Nanobody design against a Microbacteriaceae DUF402 domain-containing protein

The starting design is a 121-residue nanobody that sets all three CDR loops, and part of its framework, against a DUF402 domain-containing protein from Microbacteriaceae. Every structure and outcome here is a model's prediction, untested by experiment.

Target: MTDDRLPQSPVRPAPGSPLAFRWRKWDGGIHWVHECVYLGRDQWGEWFGQPAGWRSTRPGRDFATDHASVTLLPLSGDYAYTHNAPPHPTSVYIDIAWDVRWDEGTDPTGIDMDLDVVSRVDRGIYIDDRDEWDEHRVAYGYPGEIVEHLDALATELERQVTAGLTPFDPATAAAWLARLAAFGLGPGDAPGAGTATPA

Starting design: QVQLVESGGGLVQAGGSLRLSCAASGFNSRLGRFYWYRQAPGKEREWVAAINALLGSTRYADSVKGRFTISRDNAKNTVYLQMNSLKPEDTAVYYCNVRPVGISPLSEEYWGQGTQVTVSA

Co-folded model of the target and the binder:
Amino acid sequence: MTDDRLPQSPVRPAPGSPLAFRWRKWDGGIHWVHECVYLGRDQWGEWFGQPAGWRSTRPGRDFATDHASVTLLPLSGDYAYTHNAPPHPTSVYIDIAWDVRWDEGTDPTGIDMDLDVVSRVDRGIYIDDRDEWDEHRVAYGYPGEIVEHLDALATELERQVTAGLTPFDPATAAAWLARLAAFGLGPGDAPGAGTATPA
Amino acid sequence: QVQLVESGGGLVQAGGSLRLSCAASGFNSRLGRFYWYRQAPGKEREWVAAINALLGSTRYADSVKGRFTISRDNAKNTVYLQMNSLKPEDTAVYYCNVRPVGISPLSEEYWGQGTQVTVSA
Repeated sequence: MTDDRLPQSPVRPAPGSPLAFRWRKWDGGIHWVHECVYLGRDQWGEWFGQPAGWRSTRPGRDFATDHASVTLLPLSGDYAYTHNAPPHPTSVYIDIAWDVRWDEGTDPTGIDMDLDVVSRVDRGIYIDDRDEWDEHRVAYGYPGEIVEHLDALATELERQVTAGLTPFDPATAAAWLARLAAFGLGPGDAPGAGTATPA
Repeated sequence: QVQLVESGGGLVQAGGSLRLSCAASGFNSRLGRFYWYRQAPGKEREWVAAINALLGSTRYADSVKGRFTISRDNAKNTVYLQMNSLKPEDTAVYYCNVRPVGISPLSEEYWGQGTQVTVSA
């Protein structure tokens, strides 16, 4: 909680408050939107949760999830770490990203930069979507300095997930999933479930 | 050691202008993000403006949009906040904040010590 230079963090809504996590493409195009709740902040960043039955949408796709998950947004703003509740076959899903941010009075948002670090029960831990990354960095013109950084980041995150380093260890995820579960949120509590969003 | 030093604050009459500076040292990140926040007496610290270092894209709180401009001089590693059409409700201590990028998973951010802006009616 204590910042050794300054005592205060940005003003955040109360834990359990609903909001949306809004992905963008490099050109500003709308991508996935995930209905979620804020869970709190720790030394790794801001944590969010998506209860089972809440919606994820993008142009042409709209569905309710069949599992709960928690997502960490680090202050560096260059990845989003999602841990899916067991027994989901994909436990870790890290989106390599750019400009992940949460400005006061807004929803959190970030640019999906294609690469993912994934842990699956049937395949282990790997970096995914490198072909999409190679195509998009040319098509969108990702700046070389960002490309170099994110490629190195993906490699380092793969190493840390493989080694079970905090915050990617199962115990950290379990603690945040338990915090999400303690709110008792089901499909009927989702923002789009016919209930007006609170002020 | 990361250091942020704000300057340019002062007393100004409503309708006036000030330019704040945030000089950064102790890190090498063209990829980092810089923020201005402010805190009025008895209020929570609030976000004012942000700039992405490499791309130069900017964002503003609604209360300052159209009046304030954030900018960066990469050669000087300095971020500016140009404040025009100042109002008494802009009176606050203004803080610079940076969030560098790196490969450590620890979330790091650094704050300056602040510069006082006082806008008289």

Numbering runs sequentially along each chain, with no antibody scheme. The binder's L31 and V101 lie against target W98 and H149, and its I103 meets helical E156. Binder residues 105 to 107 gather around target W44. Salt bridges join the binder's R30, R33, R59 and E109 to the target's E145, D99, D103 and R41, respectively. Each mutant is compared with the working design, the best so far. All swaps are in the binder.

1. What happens with L31Y in CDR1 and S107T in CDR3? Result: The mutant ranks far worse. L31 normally touches target W98, E145 and H149, while S107 hydrogen-bonds to the backbone of target Q43, W44 and L75. The mutant cannot be placed reliably, so its contacts are unknown. Either larger side chain might crowd its site.

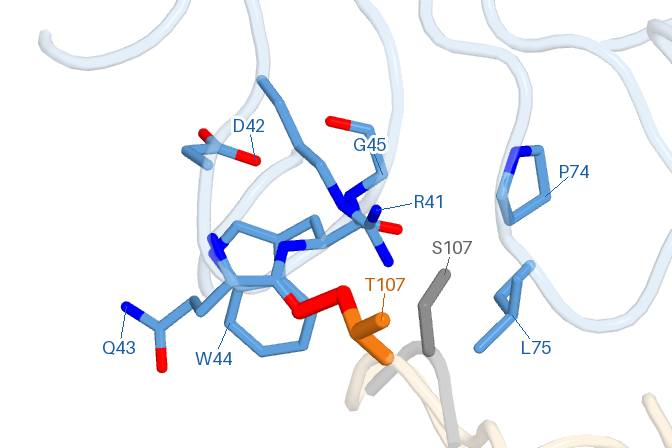
S107T beside target Q43, W44 and L75, with the old side chain gray, the new one orange and target residues blue. Here and below, any dashes link polar atoms that lie close in one sampled model; the description keeps to bonds found in a majority of the models.

2. How does G102T in CDR3 fare? Result: It is a better predicted binder and is kept. Like glycine, threonine only grazes target D78, H149 and L153. Elsewhere, binder L55 reaches target I146, and the backbone of binder P105 bonds to target Y79. The less flexible residue may help by settling the loop.

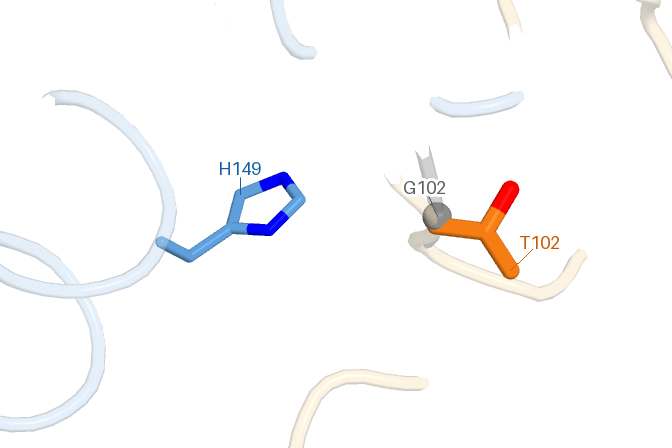
G102T near target H149.

3. What about I103L, next along CDR3? Result: Predicted affinity is higher, and the swap joins the working design. Isoleucine contacts target A152, L153 and E156, whereas leucine keeps only the nonpolar pair. Binder W111 also leaves target P7. Leucine's shape may suit the helix better, though the contacts alone do not explain the gain.

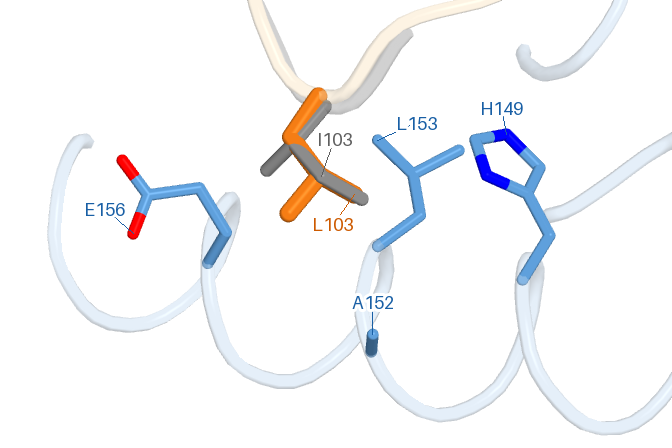
I103L with target A152, L153 and E156.

4. What do V101A and S107A do together in CDR3? Result: The mutant is expected to be a much weaker binder. A101 still meets target W98 and H149, but A107 loses serine's hydrogen bonds and retains only target L75. Binder P105 also parts from target Y79 and F168. This pairing cannot show how much each swap costs.

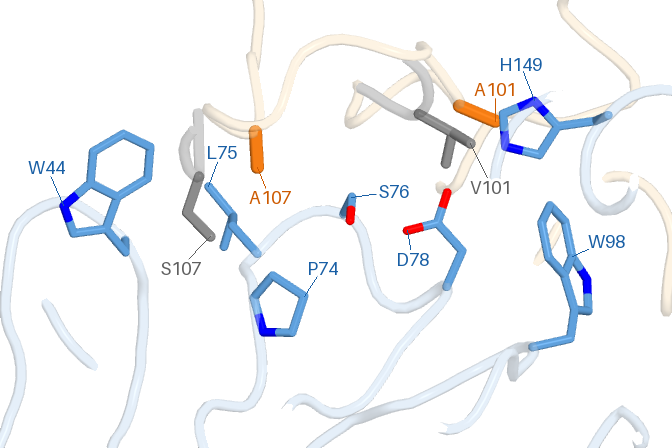
S107A and V101A with target W44, L75, W98 and H149.

5. How does L31P in CDR1 combine with L106R in CDR3? Result: The pair underperforms badly in silico, and no dependable binding arrangement emerges. Proline could distort the loop facing target W98 and H149. Arginine puts a charge where leucine rested on target Q43 and W44. Either could be responsible.

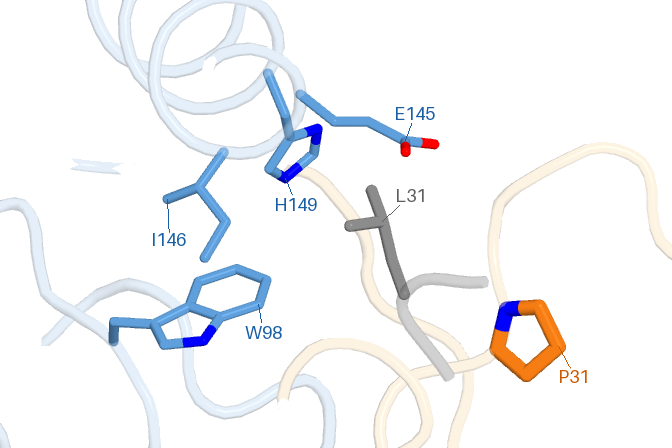
L31P laid onto the earlier design's pose, near target W98, E145 and H149.

6. What follows from S29F in CDR1 with L106A in CDR3? Result: The mutant ranks worse. Position 29 has no lasting target contact as either residue. A106 keeps target W44 but no longer reaches Q43, and hydrogen bonds from binder W47 to target E104 and binder N52 to target D99 disappear. Lost bulk at 106 is a plausible cause, but S29F cannot be excluded.

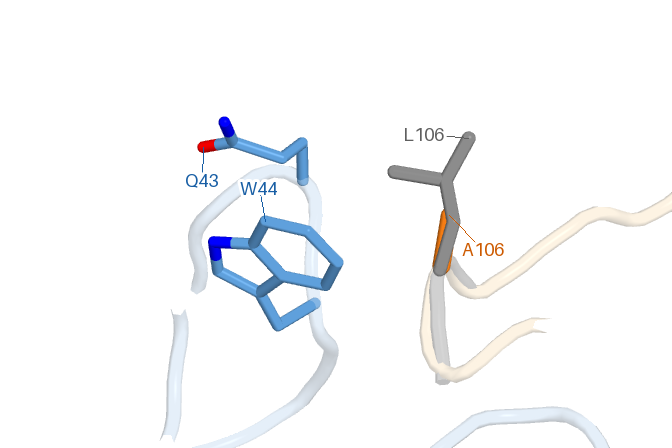
L106A beside target Q43 and W44.

7. What does S107A do alone? Result: Predicted affinity is lower. Alanine preserves the backbone-to-backbone bond with target Q43 and still touches W44 and L75. Lacking a hydroxyl, however, it cannot hydrogen-bond to their backbones as serine does. Those bonds probably help anchor CDR3.

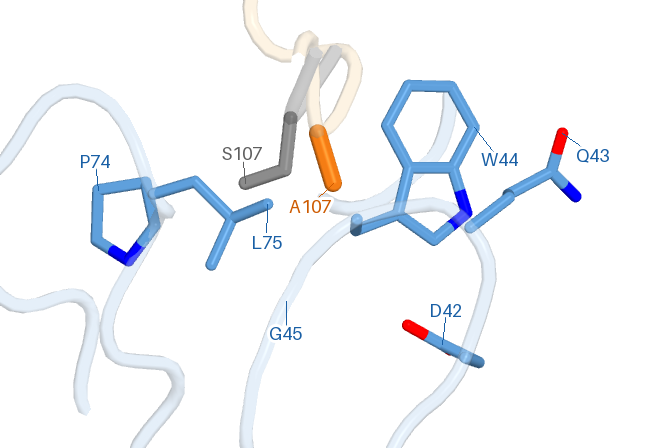
S107A among target Q43, W44 and L75.

8. How do S57T in CDR2 and P105T in CDR3 perform? Result: The mutant outperforms the working design in silico, and both swaps carry forward. Position 57 makes no stable target contact before or after. T105 gives up proline's contacts with target W44 and P167 and its backbone bond to Y79, but keeps F168 and hydrogen-bonds to Q160. That new bond may help, although neither swap is tested alone.

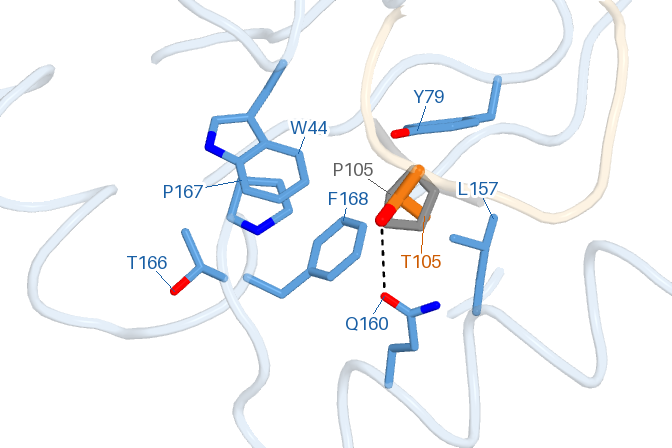
P105T with target W44, Q160, P167 and F168.

9. What is the effect of L103E in CDR3? Result: It is a far poorer predicted binder. Leucine's contacts with target A152 and L153 vanish, and glutamate merely brushes target E156. A carboxylate seems ill suited to a nonpolar patch bordered by another acid.

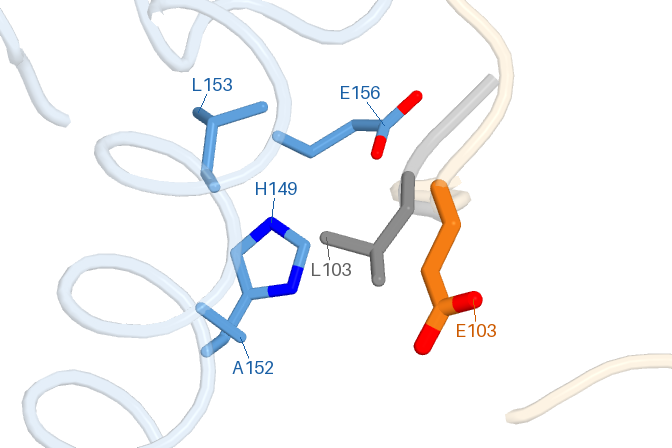
L103E near target A152, L153 and E156.

10. How does V101A behave on its own? Result: The mutant is expected to be a weaker binder. Alanine still touches target W98 and H149, but presumably fills the space less fully. Farther away, binder E44 leaves target V11, and binder W47 leaves target D103 and E104, suggesting a shift in how the nanobody sits.

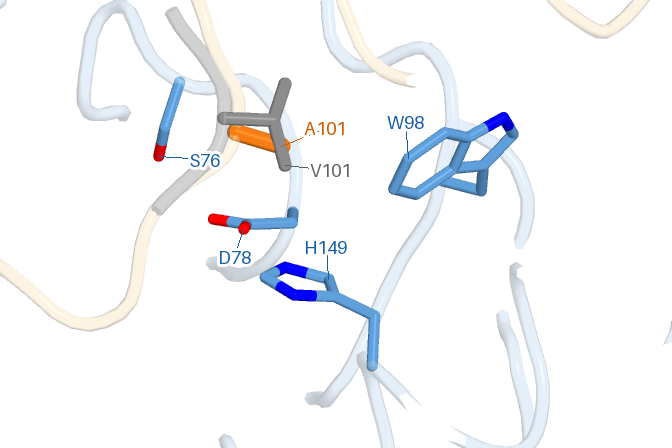
V101A beside target W98 and H149.

11. What does R59W bring to CDR2? Result: Predicted affinity is much lower. Arginine forms a salt bridge with target D103 despite lying close to positively charged target R101. Tryptophan rests against target D99 and R101 but loses the bridge, and binder W47 separates from target E104. Aromatic contact apparently cannot replace the charge pair.

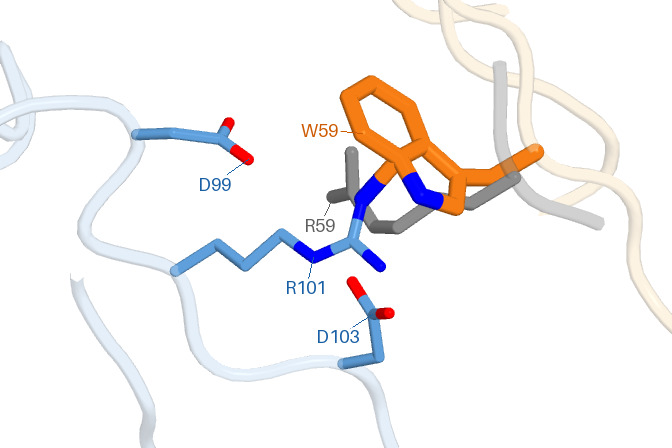
R59W with target D99, R101 and D103.

12. What changes with L106I in CDR3? Result: The mutant ranks about the same, and leucine stays. Isoleucine touches target Q43 and W44 more lightly than leucine does. The position seems to tolerate a differently branched nonpolar side chain of equal size.

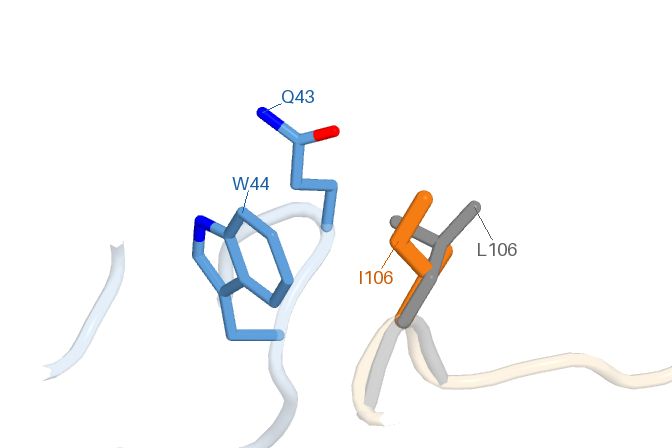
L106I next to target Q43 and W44.

13. How does R59P compare in CDR2? Result: It underperforms in silico. Proline contacts only target R101, and the salt bridge to target D103 is again missing. That shared loss suggests the bridge matters, though the contacts do not clearly show why proline costs less than tryptophan.

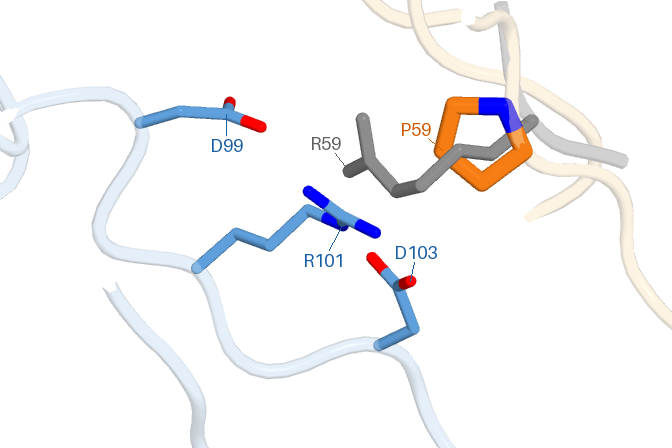
R59P near target D99, R101 and D103.

14. What happens with L103N in CDR3? Result: The mutant ranks far worse. Asparagine leaves target A152 and L153 and only skims H149, E156 and Q160, while binder T105 loses its bond to target Q160. Since a neutral polar residue also fares badly, lost nonpolar contact explains the results here better than charge repulsion alone.

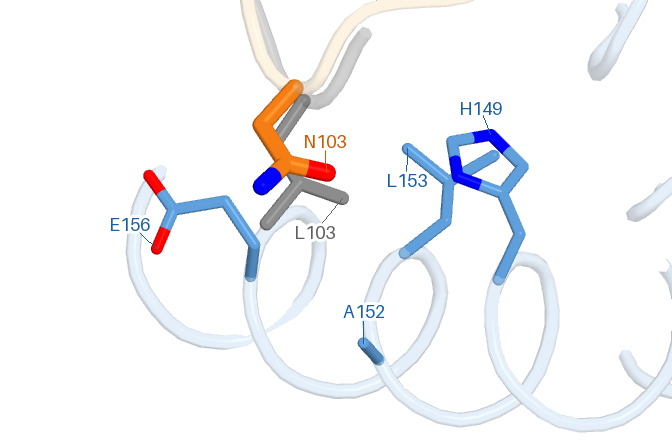
L103N with target H149, A152, L153 and E156.

15. What does S107H do in CDR3? Result: It is a much poorer predicted binder. Histidine touches target W44 and hydrogen-bonds to Y79, but forfeits serine's bonds to the backbone of target Q43, W44 and L75. Binder T105 and L106 also leave target F168 and Q43, respectively. The ring is probably too large for serine's niche.

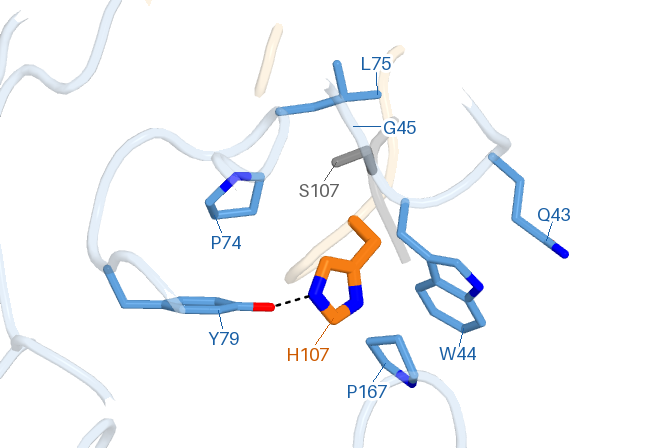
S107H among target Q43, W44, L75 and Y79.

The best design overall is mutant 8, carrying S57T, G102T, I103L and P105T. It ranks far better than the start, and its interface is predicted with confidence.

Final design: QVQLVESGGGLVQAGGSLRLSCAASGFNSRLGRFYWYRQAPGKEREWVAAINALLGTTRYADSVKGRFTISRDNAKNTVYLQMNSLKPEDTAVYYCNVRPVTLSTLSEEYWGQGTQVTVSA

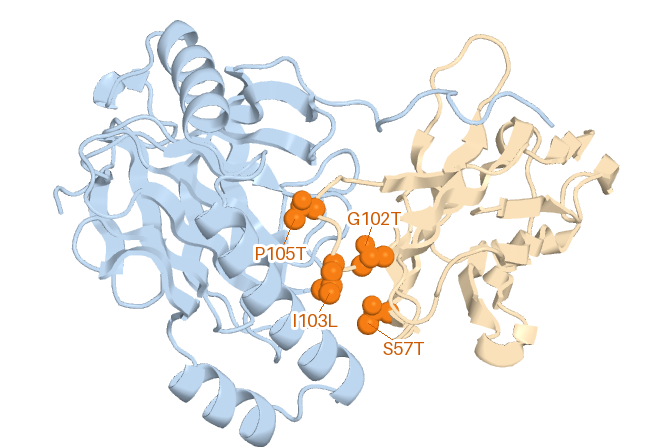
The final complex, with the target pale blue, the binder pale orange and side chains that differ from the start as orange spheres.

For this target, the predictions favor a binder whose CDR3 combines nonpolar contact with precise hydrogen bonding. They prefer leucine at 103 against target A152 and L153, valine over alanine at 101 against target W98 and H149, and a small hydroxyl-bearing serine at 107 for the backbone of target W44 and L75. Binder 106 takes leucine or isoleucine, and threonine beats glycine at 102. In CDR2, arginine at 59 is favored, paired with target D103. Support for binder L31, T57 and T105 is less direct, as these positions change only alongside others. The swaps to avoid are those that make binder 103 polar or acidic, shrink 101, remove the charge at 59, or trade the serine at 107 for alanine or a bulky ring.